# Designing a nanobody against a cation:proton antiporter regulatory subunit

The target is a cation:proton antiporter regulatory subunit from Bacillaceae.

Target sequence: MAFSDLIIEGCKVEKGAKSIGRTLGELAVRQNYDVTVIAIIKHNQDKLLNPGADALIEENDTLVLSGERNHLKKLSHQFL

Starting nanobody, numbered sequentially along the chain: EVQLVESGGGLVQAGGSLRLSCAASGSISDILLMGWYRQAPGKQRVVVASILSNGKTRYSNSVKGRFTISRDNAKNTVYLQMNSLKPEDTAVYYCWLIDDDVKFYWGQGTQVTVSS

This is the structural model for those sequences.
């Protein structure tokens, strides 16, 4: 019987990432990947704690993500 | 430099309670998130609970309703109240924190053993 591997990672939004200019709601991160965005550390160091669907993703933001390891890998590959 | 020291682990019978504490010391700047991992023998570490600097908490489904995380920001200390313990909760419990630069720190762990 396998246990769920719930981990937390910080992922930087690099130049050219497909997520730039989109909101969390437009990406539907929870719905499509079963990943939770715990916080966004903005490029200017402001923190968005427990952000909502209208939070904007910008270049050099860091997304603090929680989820299963495989789901995080898939999200990072496709959008970051 | 940040150091994390866990305490409160031990041996307890199933159905019992334990309270873990973790104090962060050193050159601590703003802390984004604090929490607990656990690792059973031969298993990967999994998040048990976390608490954001604004007090928002999250729990794994396996502990929801039984465990409570809290923090004392003045003391840079996080607590895990563990109630209704089960043998499957047996693991080494690690305190961890993430600062505003998303740098991780974790302690040496404290053993929790739940006997049936």
């Amino acid at each position: 019987m396998a246990f769920s591997d719930l981990i937390i990672e910080g992922c930087k939004v690099e130049k050219g990432a497909k997520s730039i200019g989109r909101t969390l709601g437009e990406l539907a991160v929870r719905q499509n990947y079963d990943v939770t965005v715990i916080a966004i550390i903005k490029h200017n160091q402001d923190k968005l704690l427990n952000p909502g669907a209208d939070a904007l993703i910008e270049e050099n933001d860091t997304l603090v993500l929680s989820g299963e390891r495989n789901h995080l890998k898939k999200l990072s590959h496709q959008f970051l | 430099e940040v150091q994390l020291v866990e305490s409160g682990g031990g041996l307890v019978q199933a159905g019992g309670s334990l309270r873990l504490s973790c104090a962060a010391s050193g050159s601590i700047s703003d802390i984004l998130l604090m929490g607990w991992y656990r690792q059973a023998p031969g298993k990967q570490r999994v998040v048990v609970a976390s608490i954001l600097s604004n007090g928002k908490t999250r729990y794994s489904n396996s502990v929801k309703g039984r465990f409570t995380i809290s923090r004392d920001n003045a003391k840079n200390t996080v607590y895990l109240q563990m109630n209704s313990l089960k043998p499957e909760d047996t693991a080494v419990y690690y305190c961890w924190l993430i600062d505003d630069d998303v740098k991780f720190y974790w302690g040496q762990g404290t053993q929790v053993t739940v006997s049936s």

Every structure and binding effect described here is predicted by computation rather than measured.

## The patch around target Ile41 and Lys47

Round 1 makes Leu32Arg in the binder's first binding loop, CDR1, where leucine rests against target Ala39 and Ile41. For binding, keep or toss?

Prediction: Toss; binding worsens. The variant cannot be placed reliably on the target, so its contacts are unknown. A long, charged side chain probably suits this nonpolar patch poorly. The starting design remains the current lead.

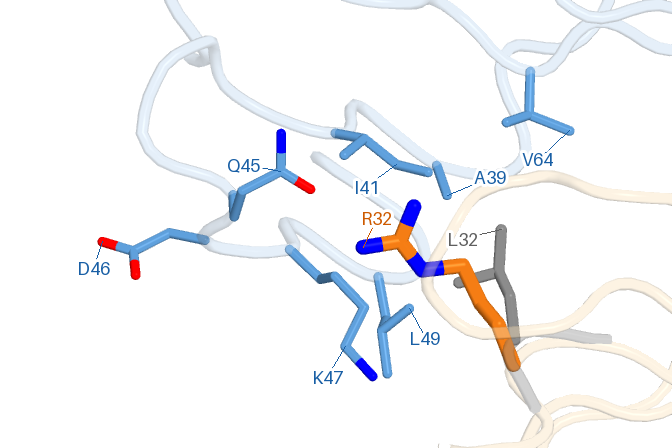
Leu32Arg overlaid on the earlier pose, with the old side chain gray, the new one orange and target residues, including Ala39, Ile41 and Lys47, blue. The close-ups each come from a single predicted structure, whose polar contacts are dashed; the description keeps to bonds found in a majority of the models.

Round 2 makes Asp100Ala in CDR3, where aspartate forms a salt bridge with target Lys47. Is the mutation harmful or helpful?

Prediction: Harmful, apparently. No dependable pose emerges. Alanine cannot pair with lysine's positive charge, so losing the salt bridge is the likely cost.

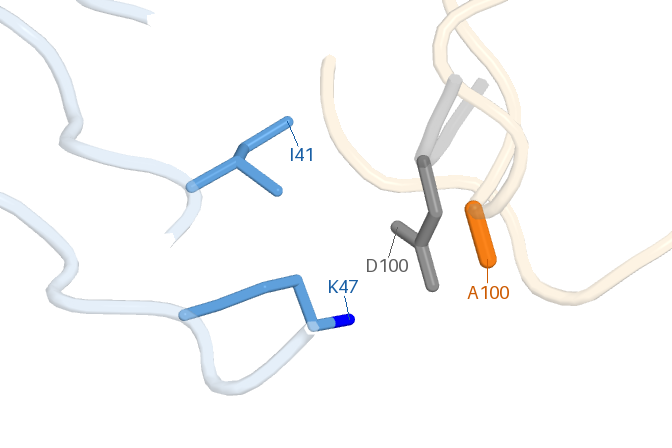
Asp100Ala overlaid on the earlier pose, beside target Ile41 and Lys47.

## The strands bearing target Ile38 and Ile8

Round 3 combines Lys56Val and Arg58Phe in CDR2. The lysine touches target Asn50, while the arginine touches target Thr36 and lies near the similarly charged Arg30. Does the pair strengthen or weaken the complex?

Prediction: It strengthens it, and this variant becomes the current lead. Val56 still meets target Asn50, now joined by binder Leu52, and Phe58 lies against target Ile38. Reduced charge repulsion and added nonpolar packing may both help, though neither mutation can be credited alone.

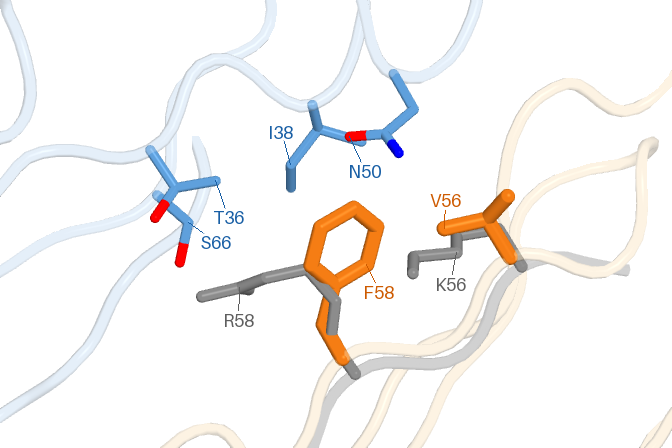
Lys56Val and Arg58Phe with target Thr36, Ile38 and Asn50.

Round 4 makes Phe104Gln in CDR3, replacing a ring that leans on target Ile8. How does affinity change?

Prediction: Affinity rises sharply, and Gln104 joins the current lead. Glutamine only grazes target Ile8 and Glu9, but binder framework residue Tyr37 now contacts target Ile7 and hydrogen-bonds to the backbone of Ile8. Removing the bulky ring may let the framework settle against this strand.

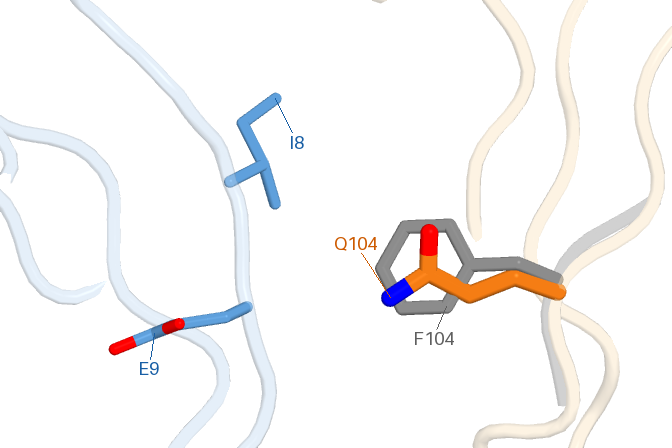
Phe104Gln with target Ile8 and Glu9.

Round 5 makes Val56Trp, enlarging a binder residue that touches target Asn50. Does the variant retain, exceed or fall short of the current lead's binding?

Prediction: It falls short. Tryptophan still reaches target Asn50, but binder Leu52 no longer does, suggesting that the large ring crowds its neighbour.

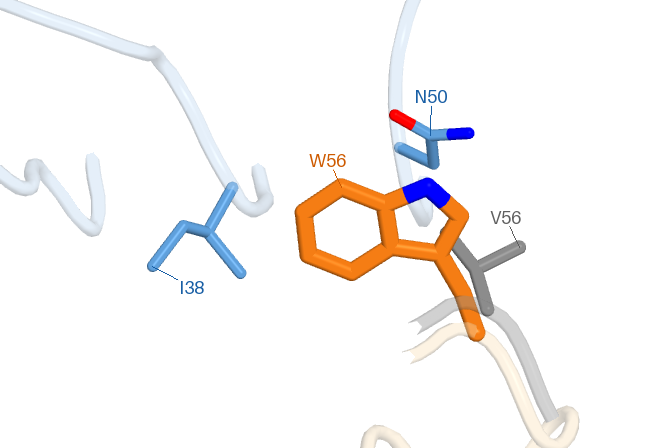
Val56Trp with target Ile38 and Asn50.

Round 6 pairs Leu33Val with Asn54Met. In the current lead, Leu33 spans target Ile8 and Ile38, and Asn54 rests on target Leu49. Where does the variant land relative to that design?

Prediction: Far below it. Without a trustworthy pose, there are no contacts to explain the drop. Valine may be too short to span the isoleucines, but the methionine could also be responsible.

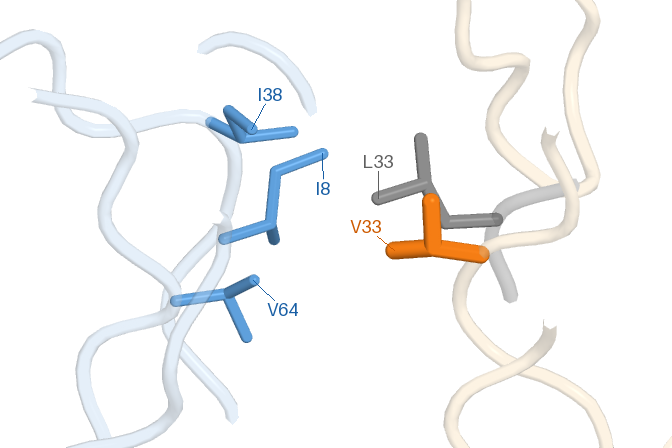
Leu33Val with target Ile8, Ile38 and Val64.

## The surface from target Val64 to Leu49

Round 7 makes Ile98Met in CDR3, where isoleucine only brushes target Ile8 and Val64. Is it one to keep or toss?

Prediction: Keep; binding improves, and Met98 enters the current lead. Methionine fits against target Val64, plausibly because its flexible, unbranched chain reaches farther. The gain comes even though binder Leu32 loses touch with target Ile41.

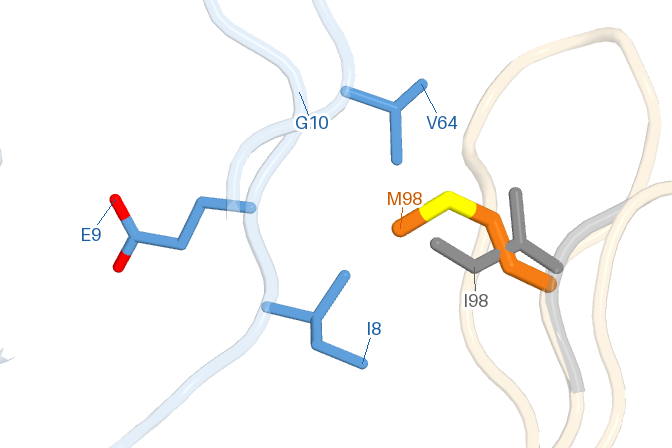
Ile98Met with target Ile8, Gly10 and Val64.

Round 8 makes Leu52Phe in CDR2, where leucine nestles among target Ile38, Leu49 and Asn50. Does it help or harm binding?

Prediction: It appears very harmful. Phenylalanine touches target Ile38, Ala39 and Leu49, but binder Leu33 comes away from target Ile8 and Ile38, and binder Val56 from Asn50. The rigid ring seems to fit at its neighbours' expense.

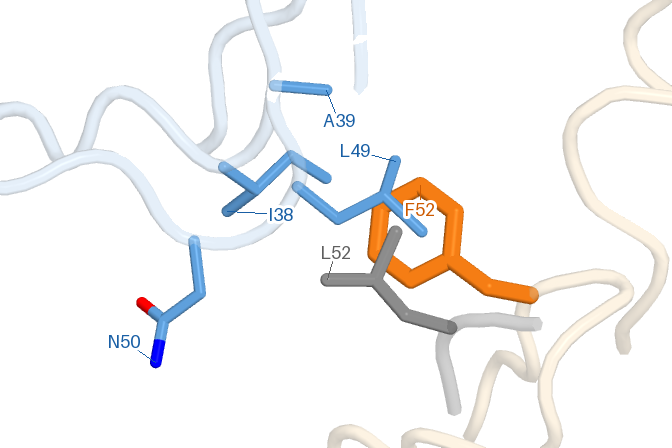
Leu52Phe with target Ile38, Ala39, Leu49 and Asn50.

Round 9 makes Val102Ile in CDR3, where valine sits against target Thr62. Does the complex become stronger or weaker?

Prediction: Neither, so Val102 stays. Isoleucine keeps target Thr62 and also reaches Ile41, showing that an added contact need not improve predicted binding.

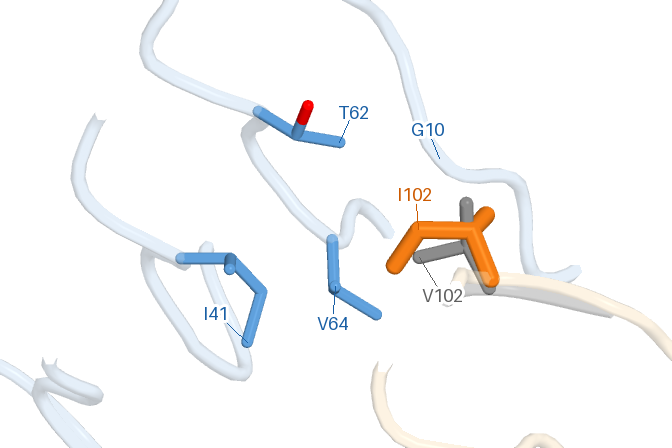
Val102Ile with target Ile41 and Thr62.

Round 10 makes Leu32Val, shortening a binder side chain that now rests on target Ala39. What happens to affinity?

Prediction: Affinity holds about steady, and Leu32 stays. Valine touches target Lys47 instead, so this position seems to accept a smaller nonpolar residue with a different partner.

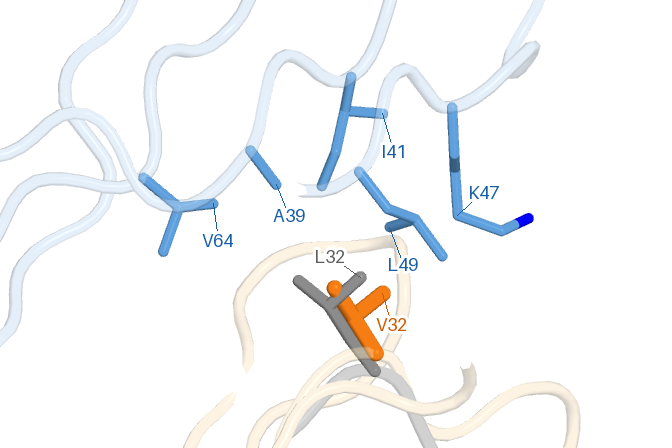
Leu32Val with target Ala39, Ile41 and Lys47.

Round 11 combines Leu32Val with Gln104Leu. Binder Leu32 contacts target Ala39, while Gln104 skims target Ile8. Does the variant match, exceed or fall short of the current lead?

Prediction: It falls far short. Val32 again meets target Lys47, Leu104 finds no lasting contact, and binder Asp100 loses its salt bridge. Since Leu32Val alone is neutral, Gln104Leu is the likely cause, at least in this pairing. Together with round 4, this suggests that position 104 prefers a polar side chain.

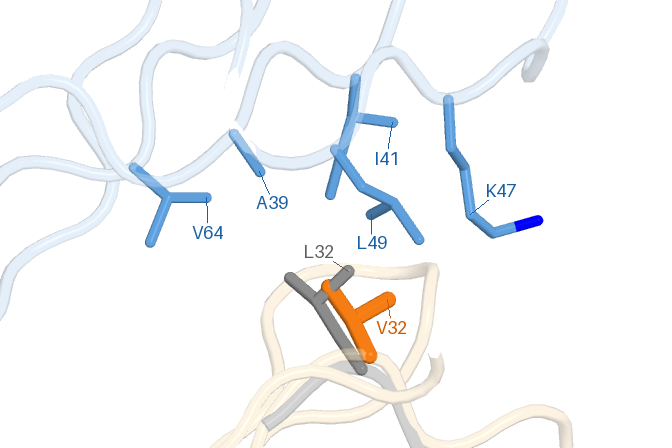
Leu32Val with target Ala39, Lys47 and Leu49.

## Where CDR1 and CDR2 meet the target

Round 12 pairs Ser50Met with Leu52His. Binder Ser50 lies at the fringe of target Ile8 and Ile38, while Leu52 contacts target Ile38, Leu49 and Asn50. Where does the variant stand against the current lead?

Prediction: Far below it. Met50 reaches target Ile8, and His52 keeps Ile38 and Leu49. However, binder Leu33, Val56 and Phe58 part from target Ile8, Asn50 and Ile38, respectively. Extra bulk at 50, a polar ring at 52, or both may unsettle the packing.

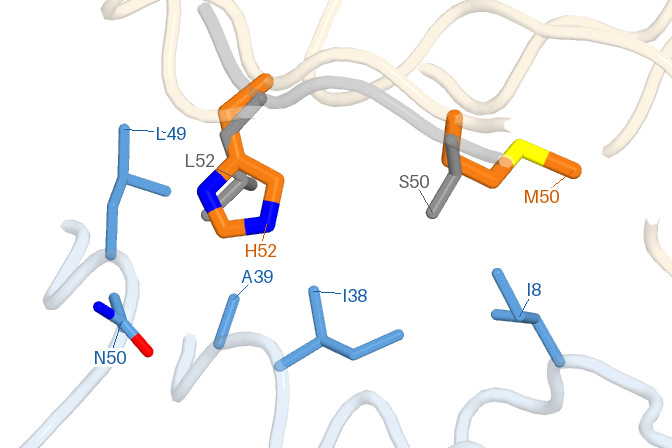
Ser50Met and Leu52His with target Ile8, Ile38, Leu49 and Asn50.

Round 13 combines Leu33Phe and Ser53Leu. Binder Leu33 bridges target Ile8 and Ile38, and Ser53 hardly reaches target Leu49. Keep the pair or toss it?

Prediction: Toss; binding worsens greatly. Phe33 contacts target Ile38 and Val64, while Leu53 remains marginal. Binder Leu32 gains target Ile41 and binder Ser62 gains Phe3, but binder Leu52 loses Ile38 and binder Phe58 loses Thr36. The added bulk may shift the interface, with neither mutation isolated as the cause.

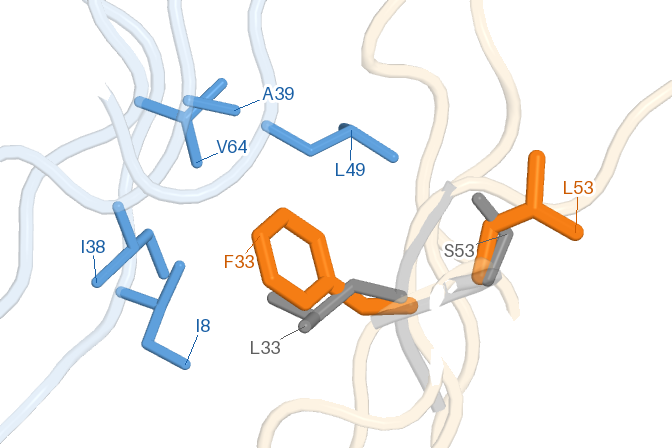
Leu33Phe and Ser53Leu with target Ile8, Ile38, Leu49 and Val64.

Round 14 pairs Asn54Trp with the CDR3 mutation Asp101His. The asparagine lies against target Leu49, and the aspartate grazes target Gln45. Is the combination helpful or harmful?

Prediction: Very harmful, apparently. The new residues keep the same partners, and binder Val47 gains target Ile7. Yet binder Leu33 loses target Ile8 and Ile38, and binder Leu52 loses Leu49. Tryptophan could be wedging the surfaces apart, although the histidine may contribute.

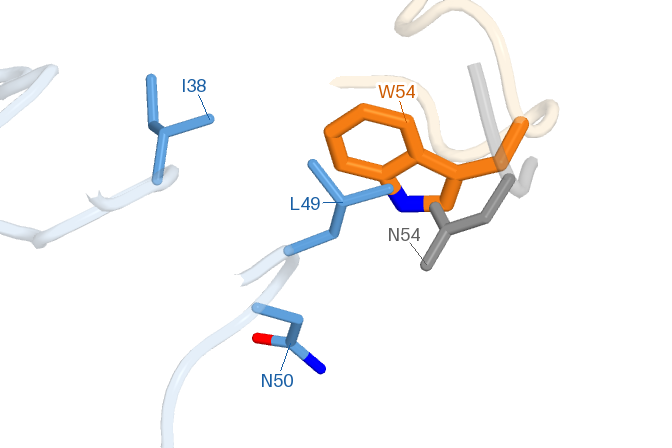
Asn54Trp with target Ile38, Leu49 and Asn50.

Round 15 makes Ser50Leu alone, replacing a serine in only faint contact with target Ile8 and Ile38. Does it strengthen or weaken the complex?

Prediction: It weakens it severely. Leu50 presses on target Ile8, while binder Leu33 loses Ile8 and Ile38 and binder Phe58 loses Thr36. As in round 12, a larger residue at 50 appears to compete with Leu33 for space.

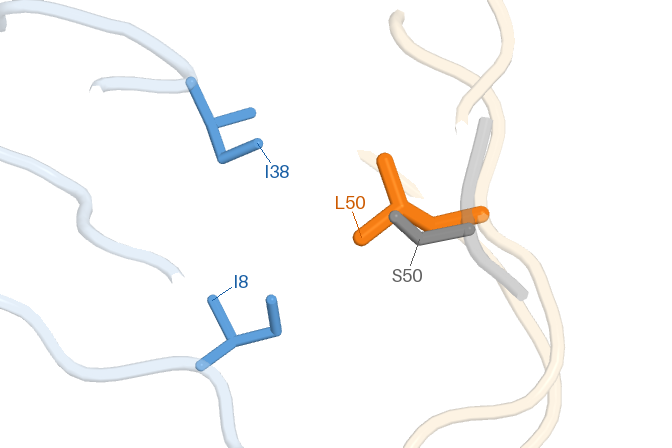
Ser50Leu with target Ile8 and Ile38.

Round 16 makes Phe58Tyr, adding a hydroxyl to the binder ring that covers target Thr36 and Ile38. How does affinity respond?

Prediction: Affinity is essentially unchanged, and Phe58 stays. Tyrosine preserves the ring's packing and hydrogen-bonds to target Asn50, while binder Val102 loses target Thr62. These changes may offset each other, or the new bond may simply replace one to water.

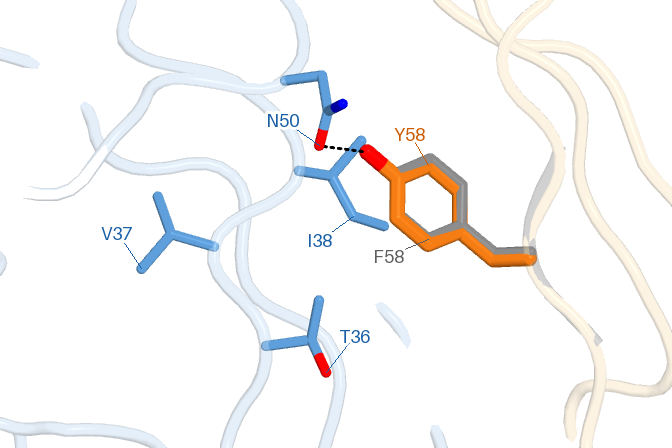
Phe58Tyr with target Thr36, Ile38 and Asn50.

Round 17 makes Leu32Ile, moving the branch point of the binder side chain beside target Ala39. Does binding match, exceed or fall short of the current lead's?

Prediction: It roughly matches it, so Leu32 stays. Isoleucine touches target Ile41 and Lys47 instead, again suggesting that this site accepts several aliphatic shapes.

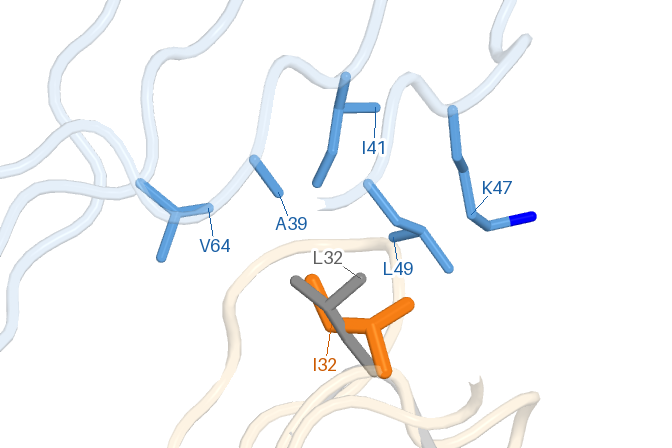
Leu32Ile with target Ala39, Ile41 and Lys47.

## The interface as a whole

The best design carries Lys56Val, Arg58Phe, Ile98Met and Phe104Gln. It is predicted to bind far better than the starting nanobody, with a confidently modelled interface.

Final sequence: EVQLVESGGGLVQAGGSLRLSCAASGSISDILLMGWYRQAPGKQRVVVASILSNGVTFYSNSVKGRFTISRDNAKNTVYLQMNSLKPEDTAVYYCWLMDDDVKQYWGQGTQVTVSS

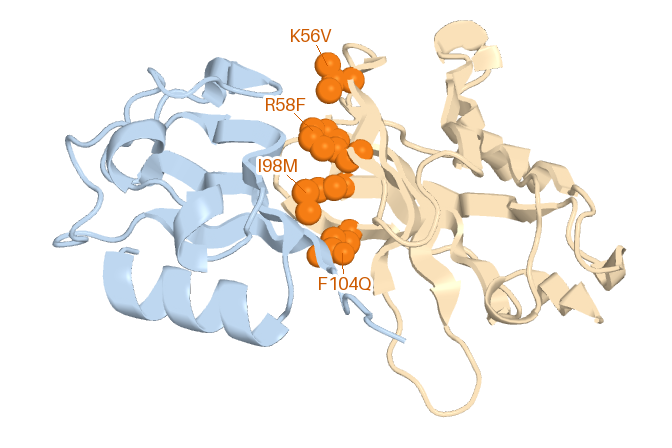
The final complex, with the target pale blue, the binder pale orange and side chains that differ from the start as orange spheres.

The predictions favor a closely fitted nonpolar surface over target Ile8, Ile38 and Leu49. On the binder, that means leucines at 33 and 52, a small serine at 50, a compact valine at 56, and phenylalanine or tyrosine at 58. Position 32 accepts leucine, valine or isoleucine.

In CDR3, they favor aspartate at 100 to pair with target Lys47, methionine at 98 to reach target Val64, valine or isoleucine at 102, and glutamine at 104. Binder Trp96 also covers target Ile8, while framework Tyr37 and Val47 hydrogen-bond to the target backbone at Ile8 and Leu6, and framework Gln44 and Arg45 to target Arg69. No round mutates these supporting residues.

The predictions disfavor arginine at binder position 32, removal of the Asp100 charge, and large nonpolar residues at 104. Above all, they disfavor extra bulk at 50, 52 and 56, where a bigger side chain can touch the target itself while pulling its neighbours out of contact.